# A Nanobody Against Intraflagellar Transport Protein 122 Homolog

Target, intraflagellar transport protein 122 homolog (possibly one domain of it): MRAVKLWVDNVRDKDQNPQCIYDLAFHPEGKLLIVTAGSRVLVYDSSDGRVQQTLKGHRDLVYCLSYTRDGSRFASGGADKTVIIWDAESGEGVLKYTHNDSIQCLAYSPVSQLLLSCTSSDIG

Starting design, a nanobody: QVQLQESGGGLVQAGGSLRLSCAASGSSVSKYFNTWYRQAPGKQREWVATMNSKGTILYASSVEGRFTLSRDNAKNTVYLQMNSLKPEDTAVYYCNLDDFDDDYWGQGTQVTVSS

Here is the predicted structure of the unmutated complex.
């Protein structure tokens, strides 16, 4: 099987400069793609590349994303030291909590609703 | 002008219980993420539990099963019921309301658990 180009999107900030993408994740069923875009999380339709939602809540760069195994929720984290848990269907922030340092990595357990977060202070 | 007043802290023996209250004025607690943090002497602030506006709750693993977060919208008050307390639960407990745009903090209430 070879790769086939389906769609391309060029992510820009408010000043039309290229936006660095730090992370992305497919919904487990493959219909949606979430992408970091500065302090935002973009929700794409994976079939045509349309942005369905722009999620705002972080006060600084978002570095990491993770879906739950059933795709009902996902987590985002970044430079504002904050983890936000989102309802995947509505895009509503359902939970928010702050660590002592930047969130560098997130992972949901593939078999439970447990979320692992790693901070930059863990490198020491 | 949202203001928060924590109460219910004190000295308790290990295995005991306390209920912390966070009474809010100036806006409804139901509009915010309602969060408790704690800070032990010489340690960084630690997240304890959070409830969103719809009542969904998440607990830190260190307190799950022992602590219960709730709120009373009529009294505009958030509660943290702390059971099976351990000496390591000793800290100043802070109440926080946050709606992405604004956040508000209480003054803190001391909880001391003796062995």
């Amino acid at each position: 099987m070879r790769a086939v180009k389906l769609w391309v999107d060029n992510v820009r900030d408010k000043d039309q400069n290229p936006q660095c993408i730090y992370d992305l994740a497919f919904h487990p069923e493959g219909k949606l793609l979430i992408v970091t875009a500065g302090s935002r999380v973009l929700v794409y339709d994976s079939s045509d590349g349309r942005v369905q939602q722009t999620l705002k809540g972080h006060r600084d760069l978002v570095y990491c994303l993770s879906y739950t195994r059933d795709g009902s929720r996902f987590a985002s984290g970044g430079a504002d030291k904050t983890v936000i848990i989102w309802d995947a269907e509505s895009g509503e922030g359902v939970l928010k909590y702050t660590h002592n340092d930047s969130i560098q990595c997130l992972a949901y357990s593939p078999v439970s609703q447990l979320l692992l977060s790693c901070t930059s202070s863990d490198i020491g | 002008q949202v203001q928060l007043q924590e109460s219910g802290g004190g000295l308790v023996q290990a295995g005991g219980s306390l209920r912390l209250s966070c009474a809010a004025s100036g806006s409804s607690v139901s509009k915010y993420f309602n969060t408790w943090y704690r800070q032990a002497p010489g340690k960084q602030r630690e997240w304890v539990a959070t409830m969103n506006s719809k009542g969904t709750i998440l607990y830190a693993s260190s307190v799950e099963g022992r602590f219960t977060l709730s709120r009373d919208n009529a009294k505009n008050t958030v509660y943290l019921q702390m059971n099976s307390l351990k000496p390591e639960d000793t800290a100043v407990y802070y109440c926080n309301l946050d709606d992405f745009d604004d956040d508000y903090w209480g003054q803190g209430t001391q909880v001391t658990v003796s062995s």

Every structure and every binding outcome described here was computed, not measured. Residues are numbered sequentially along each chain as shown, not by an antibody scheme. "The baseline" is the best design so far, at first the starting design.

## T56E + D98Y

This design changed two loops of the binder. Thr56, in CDR2, only grazed the target's Arg73 and Leu95. Asp98, in CDR3, did more: it formed salt bridges with the target's Arg59 and Lys96 and lay against Lys96.

The modeled complex suggested that T56E + D98Y, versus the baseline, loosened binding to the target, so neither swap was kept. Neither new side chain settled into a reliable position. Tyr98 carries no negative charge to pair with Arg59 and Lys96, which probably hurt, but the design cannot separate that from the effect of Glu56.

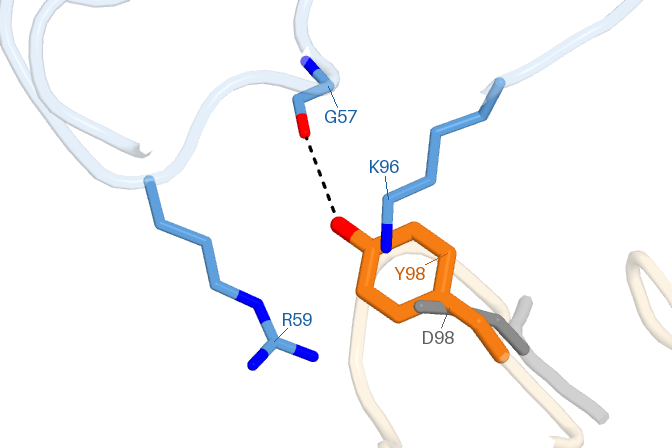
The D98Y swap, with the old side chain in gray, the new one in orange and the target's Gly57, Arg59 and Lys96 in blue. Dashes in these pictures mark polar contacts in a single prediction; the discussion ignores those that don't recur across predictions.

## D98N

Here Asp98 was changed alone. In the baseline it still bridged the target's Arg59 and Lys96. Asn is almost the same size as Asp but has no charge.

Once D98N was made, the binder was predicted to grip the target more loosely than the baseline did, and Asp98 stayed. The model gave Asn98 no dependable placement. With size nearly constant, the likeliest reason is the lost negative charge opposite two basic target residues.

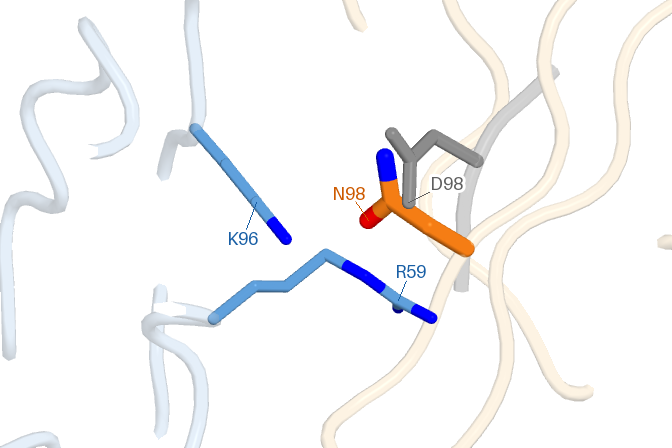
The D98N swap beside the target's Arg59 and Lys96.

## S53Y + I57P

Both swaps fell in CDR2, at positions with little to lose. Ser53 lightly touched the target's Glu92, and Ile57 lightly touched Leu95.

From what the model said, S53Y + I57P likely diminished binding, and the baseline was unchanged. Neither Tyr53 nor Pro57 could be placed with confidence. The slight original contacts do not explain the loss. Proline restricts the backbone and may have disturbed the loop, but that is only an inference.

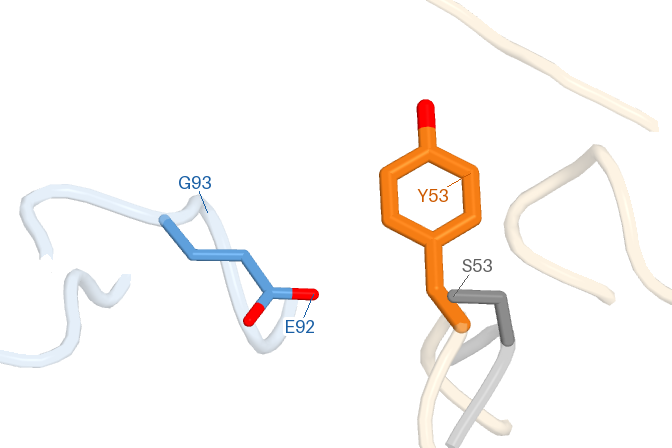
The S53Y swap, laid onto the earlier design's pose, near the target's Glu92 and Gly93.

## F100Y

Phe100, in CDR3, packed against the target's Gly57. Tyr keeps the aromatic ring and adds a hydroxyl.

With F100Y, the binder was predicted to hold the target just as firmly, and Phe100 remained in the baseline. Tyr100 reached further, packing on Gly57, Ile84 and Lys96, with a hydrogen bond from its own backbone to Lys96. Elsewhere, the binder's Gln44 lost its packing on Asn100 and Asp98 lost its salt bridge with Arg59. Those losses may have offset the gains.

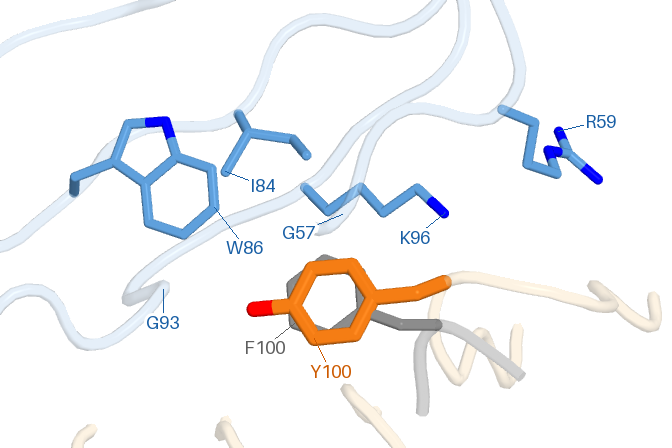
The F100Y swap among the target's Gly57, Arg59, Ile84, Trp86, Gly93 and Lys96.

## S53P + D98G

Ser53 again had only its light touch on the target's Glu92, while Asp98 had its salt bridges with Arg59 and Lys96. Gly removes the side chain at position 98 entirely.

Relative to the baseline, S53P + D98G was predicted to weaken the association with the target, and it was dropped. Neither new residue had a trustworthy pose. Loss of the acid at position 98 is a likely contributor, in line with D98N, though Pro53 may have added to the damage.

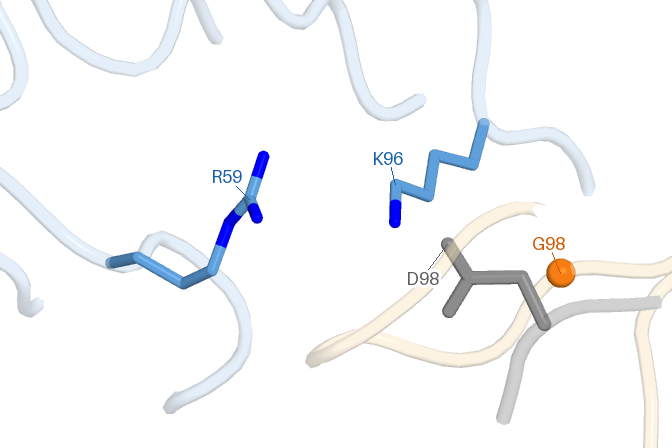
The D98G swap beside the target's Arg59 and Lys96.

## N52L + T56S

Asn52, in CDR2, used its side chain to hydrogen bond to the backbone of the target's Val94, and also packed on that residue. Thr56 grazed Arg73 and Leu95.

The modeled complex suggested that N52L + T56S, versus the baseline, loosened binding to the target, so Asn52 and Thr56 stayed. Neither replacement was confidently positioned. Leu has no polar group with which to replace Asn52's hydrogen bond, a plausible cause, although Ser56 changed at the same time.

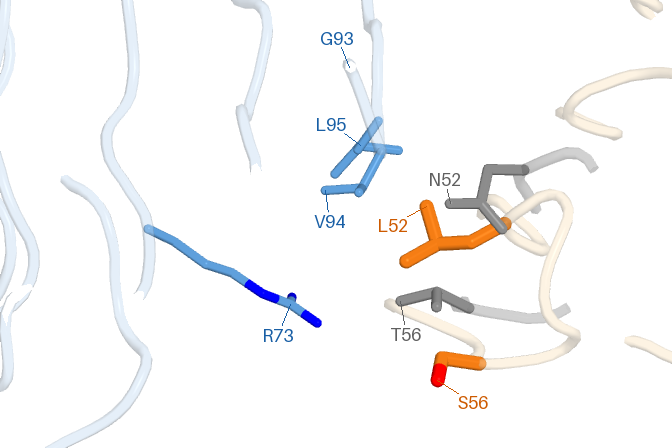
The N52L and T56S swaps near the target's Arg73, Gly93, Val94 and Leu95.

## L58F

Leu58, in CDR2, packed on the target's Leu95. Phe offers a larger, aromatic surface that is also nonpolar.

Once L58F was made, the binder was predicted to grip the target about as tightly as the baseline did, and Leu58 was retained. Phe58 packed on both Val94 and Leu95, but the binder's Lys54 no longer packed on Glu92. The added nonpolar contact may simply have been balanced by that loss.

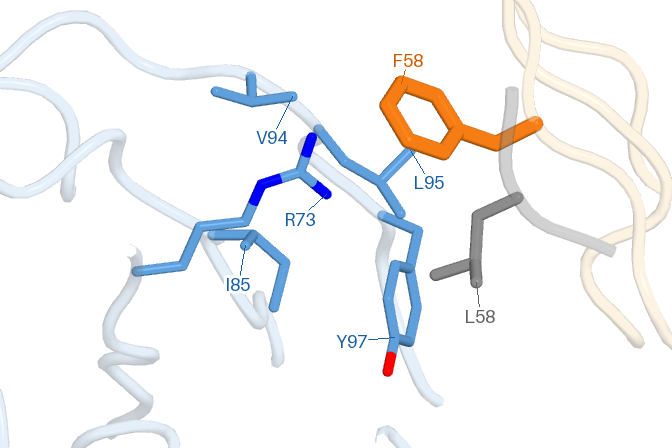
The L58F swap near the target's Arg73, Ile85, Val94, Leu95 and Tyr97.

## F33I + F100W

Phe33, in CDR1, packed across the target's Gly93, Val94, Leu95 and Lys96. Phe100 packed on Gly57. This design made the first side chain smaller and the second larger.

From what the model said, F33I + F100W likely enhanced binding, and both swaps were carried into the baseline. Ile33 kept only Leu95, while Trp100 packed on Ile84, Gly93 and Lys96. Lys54's packing on Glu92 and Asp98's salt bridge with Arg59 were lost. Trp's broader aromatic surface may have more than compensated, but the pair cannot be split.

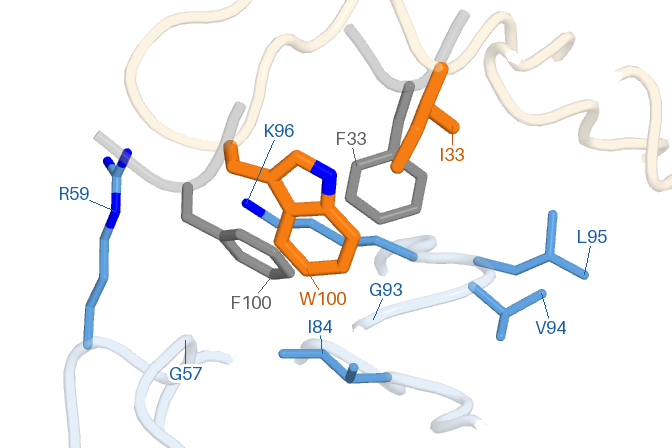
The F33I and F100W swaps among the target's Gly57, Arg59, Ile84, Gly93, Val94, Leu95 and Lys96.

## T50H + N52D

In CDR2, Thr50 packed on the target's Leu95 and Tyr97. Asn52 packed on Val94 and Leu95, and its side chain hydrogen bonded to Val94's backbone.

With T50H + N52D, the binder was predicted to hold the target far less firmly, and the baseline stood. No reliable contacts could be read for either new residue. Asp52 would bring a negative charge to a largely nonpolar patch, which may be unfavorable, but the bulkier His50 could equally be responsible.

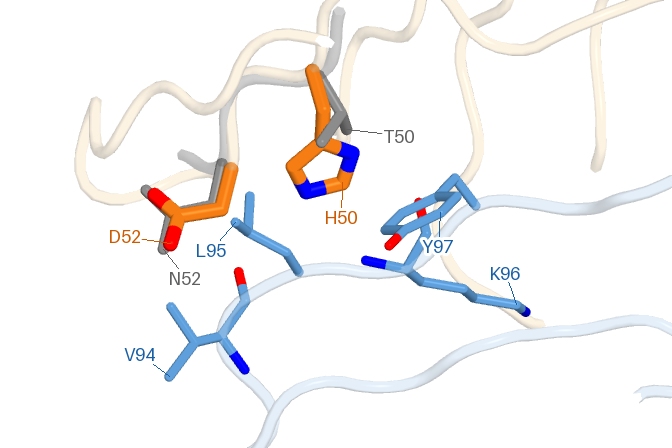
The T50H and N52D swaps, laid onto the earlier design's pose, near the target's Val94, Leu95, Lys96 and Tyr97.

## D98N + W100F

Asp98 now had its salt bridge and packing with the target's Lys96 only. Trp100 packed on Ile84, Gly93 and Lys96. Both are in CDR3.

Relative to the baseline, D98N + W100F was predicted to weaken the association with the target greatly, so Asp98 and Trp100 stayed. The new side chains had no settled positions. The missing charge opposite Lys96 probably mattered, as D98N alone had been unfavorable earlier; how much Phe100 added is unknown.

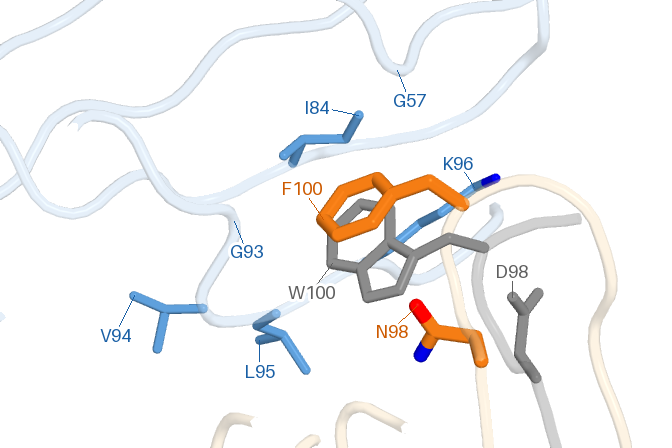
The D98N and W100F swaps among the target's Gly57, Ile84, Gly93, Val94, Leu95 and Lys96.

## M51I + D98W

Met51, in CDR2, made marginal contact with the target's Leu95. Asp98 was still paired with Lys96.

The modeled complex suggested that M51I + D98W, versus the baseline, greatly loosened binding to the target, and neither swap was kept. Both replacements lacked a dependable pose. Trp98 is large and uncharged, so it could not restore the salt bridge to Lys96. That is the more likely source of the loss, though Ile51 was not tested separately.

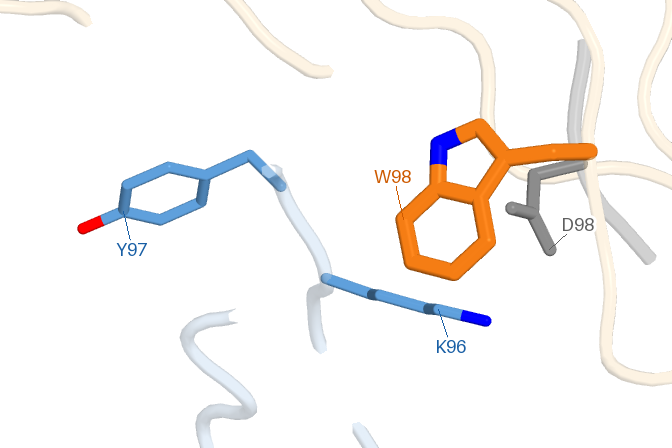
The D98W swap, laid onto the earlier design's pose, near the target's Lys96 and Tyr97.

## D101E

Asp101, in CDR3, met the target through its backbone, which hydrogen bonded to Arg59. Glu keeps the negative charge on a slightly longer side chain.

Once D101E was made, the binder was predicted to grip the target more tightly than the baseline did, and Glu101 joined the baseline. Its backbone hydrogen bond to Arg59 remained. The other changes were losses: Ile33's packing on Leu95 and Asn52's packing on Val94. The contacts therefore do not explain the gain.

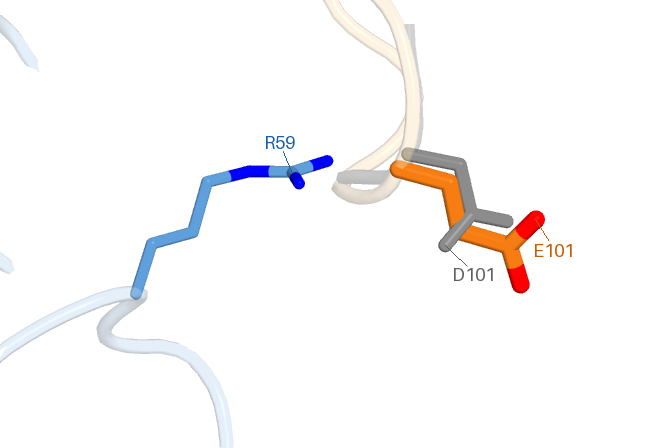
The D101E swap beside the target's Arg59.

## I33F + D98N

Ile33 now only skimmed the target's Lys96, while Asp98 kept its salt bridge and packing with that same residue. This design brought back Phe33 and removed the charge at position 98.

From what the model said, I33F + D98N likely diminished binding by a large margin, and the baseline held. Neither side chain was placed with confidence. The lost charge beside Lys96 again offers a likely reason, with Phe33's share unresolved.

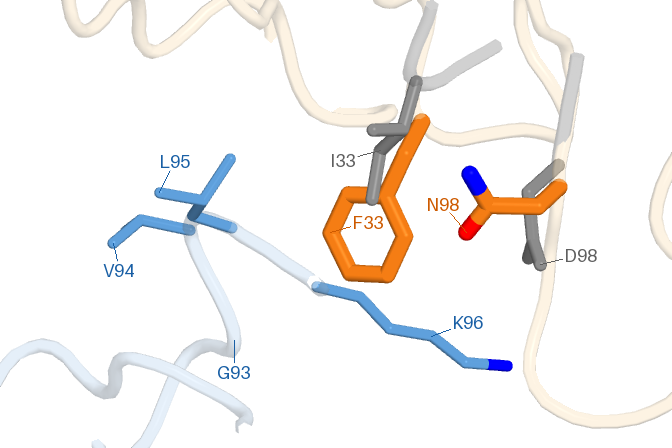
The I33F and D98N swaps near the target's Gly93, Val94, Leu95 and Lys96.

## D98Q + W100D

Asp98 was paired with the target's Lys96, and Trp100 packed on Ile84, Gly93, Leu95 and Lys96. The design took the acid away from position 98 and put one at position 100.

With D98Q + W100D, the binder was predicted to hold the target far less firmly, and both swaps were discarded. Neither new residue had a clear position. Asp100 lacks the aromatic surface that Trp100 laid over this patch, and Gln98 lacks the charge; either could have contributed.

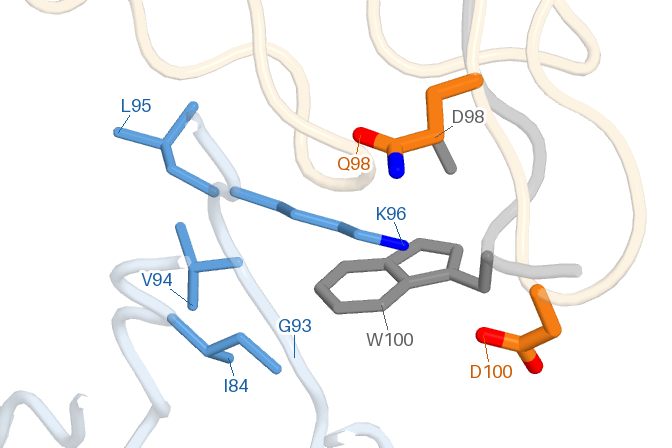
The D98Q and W100D swaps, laid onto the earlier design's pose, near the target's Ile84, Gly93, Val94, Leu95 and Lys96.

## I33F + W100F

Both positions went back to Phe, now with Glu101 present. Ile33 barely met the target's Lys96, while Trp100 covered Ile84, Gly93, Leu95 and Lys96.

Relative to the baseline, I33F + W100F was predicted to weaken the association with the target greatly, so Ile33 and Trp100 stayed. Yet the contacts looked rich. Phe33 packed on Gly93, Val94, Leu95 and Lys96, and Phe100 on Gly57, Ile84 and Lys96. Arg45's side chain hydrogen bonded to His99's backbone, and Asp98 and Asp103 both bridged Arg59. In CDR2, Asn52 lost Leu95, Thr56 lost Val94 and Leu58 lost Tyr97. That lost packing may have counted for more, but the contacts do not settle it.

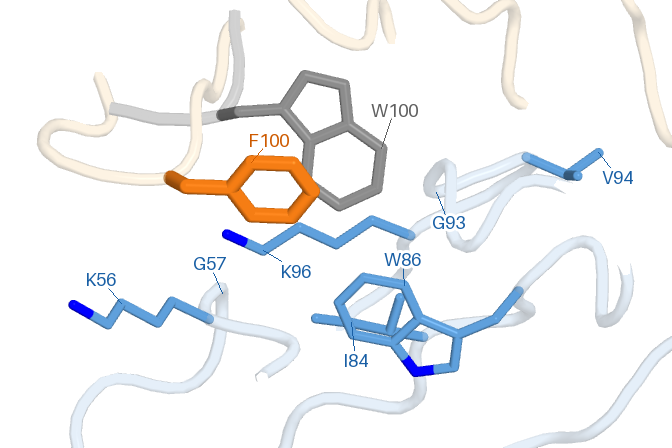
The W100F swap among the target's Lys56, Gly57, Ile84, Trp86, Gly93, Val94 and Lys96.

## T50W + I57M

Thr50 packed on the target's Leu95 and Tyr97, and its side chain hydrogen bonded to Lys96's backbone. Ile57 had no lasting contact.

The modeled complex suggested that T50W + I57M, versus the baseline, greatly loosened binding to the target, and Thr50 and Ile57 were retained. The model could not fix either new side chain in place. Trp50 is far bulkier than Thr and lacks its hydroxyl, a likely problem at a position already in close contact, though Met57 was changed too.

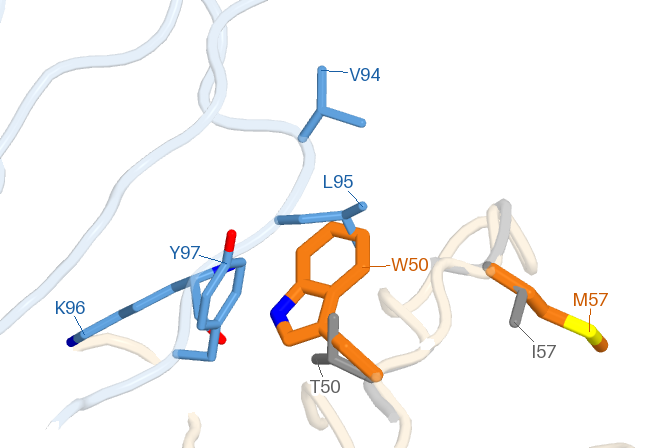
The T50W and I57M swaps, laid onto the earlier design's pose, near the target's Val94, Leu95, Lys96 and Tyr97.

## T56D + D98E

Thr56 now packed on the target's Val94, and Asp98 still held Lys96. Glu98 would preserve the negative charge on a longer side chain.

Once T56D + D98E was made, the binder was predicted to grip the target far more loosely than the baseline did, and it went no further. Neither residue had a confident placement. Since Glu98 is still acidic, missing charge there cannot be the reason. Asp56's charge beside nonpolar Val94 may be, but Glu98's extra length is not excluded.

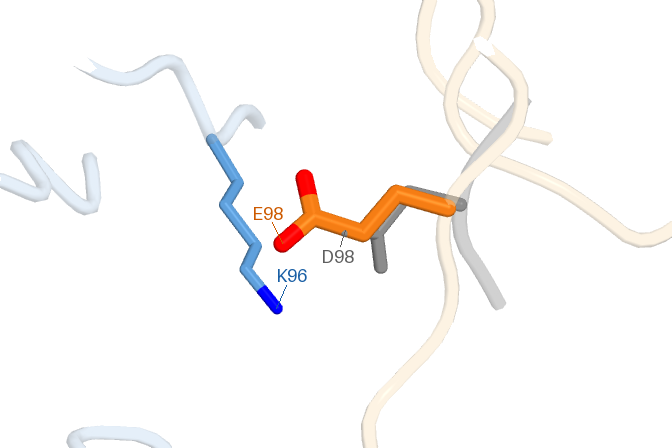
The D98E swap, laid onto the earlier design's pose, beside the target's Lys96.

## M51G + D103S

Met51 brushed the target's Leu95, and Asp103, in CDR3, had no steady contact. Both replacements are smaller.

From what the model said, M51G + D103S likely enhanced binding, and both swaps entered the baseline. Gly51 still only brushed Leu95, and Ser103 touched nothing consistently. Nearby, Ile33 and Thr56 gained packing on Leu95 while Leu58 lost it. The smaller Gly51 may have let its neighbors resettle around Leu95, though Ser103's part is unknown.

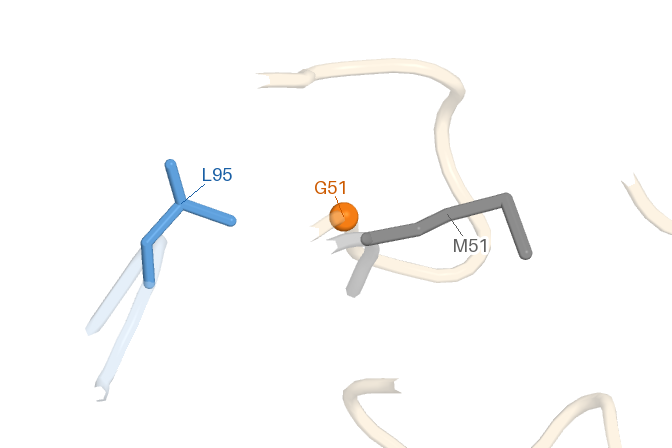
The M51G swap beside the target's Leu95.

## The Final Design

The last baseline was the best design overall, and its predicted binding was far stronger than the starting design's. It carries F33I, M51G, F100W, D101E and D103S. Confidence in its modeled interface is moderate.

Final design: QVQLQESGGGLVQAGGSLRLSCAASGSSVSKYINTWYRQAPGKQREWVATGNSKGTILYASSVEGRFTLSRDNAKNTVYLQMNSLKPEDTAVYYCNLDDWEDSYWGQGTQVTVSS

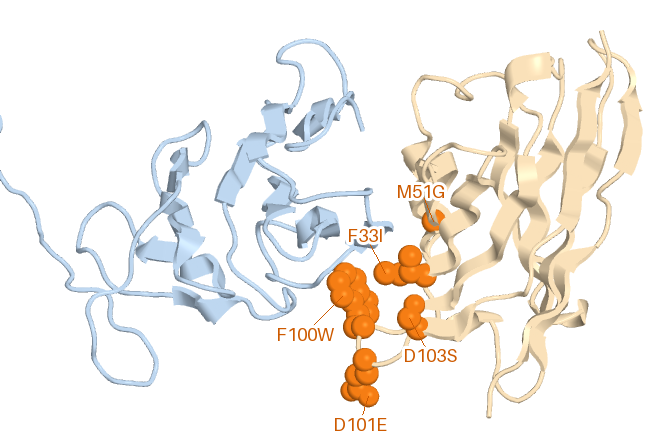
The whole final complex, with the target in pale blue, the binder in pale orange and the side chains that differ from the start as orange spheres.

## What This Target Wants From a Binder

The predictions favor a binder that pairs one well-placed acid with the target's Lys96 and covers the neighboring nonpolar surface, from Ile84 and Gly93 through Tyr97.

Position 98 gave the most consistent lesson: keep Asp. Every design that replaced it was predicted weaker, and D98N showed this in isolation. Glu98 was tried only alongside T56D, so charge may not be enough by itself, but that remains open.

Position 100 favors a broad aromatic. Tyr matched Phe when tested alone, and Trp arrived in a stronger pair with Ile33. Later designs that replaced Trp100 were much weaker, though each carried a second swap.

In CDR2, the predictions favor Asn52, for its side-chain hydrogen bond to Val94's backbone, and compact, polar Thr at positions 50 and 56. Replacements at all three lost, always in pairs, so the individual costs are uncertain. Position 58 accepts either Leu or Phe. Gly51 is favored only together with Ser103. Glu101 helped by itself, for reasons the contacts do not show.

The framework also contributes: Tyr37 meets Thr98, Gln44 and Arg45 meet Asn100, and Trp47 meets Tyr97 and His99. None of these was varied, so keeping them is the cautious choice.

What to avoid is removing the acid at position 98, adding bulk at position 50, or placing charge at positions 52 and 56 against the nonpolar patch. A longer list of contacts is not a safe guide either: I33F + W100F gained many and was still predicted to bind far more weakly.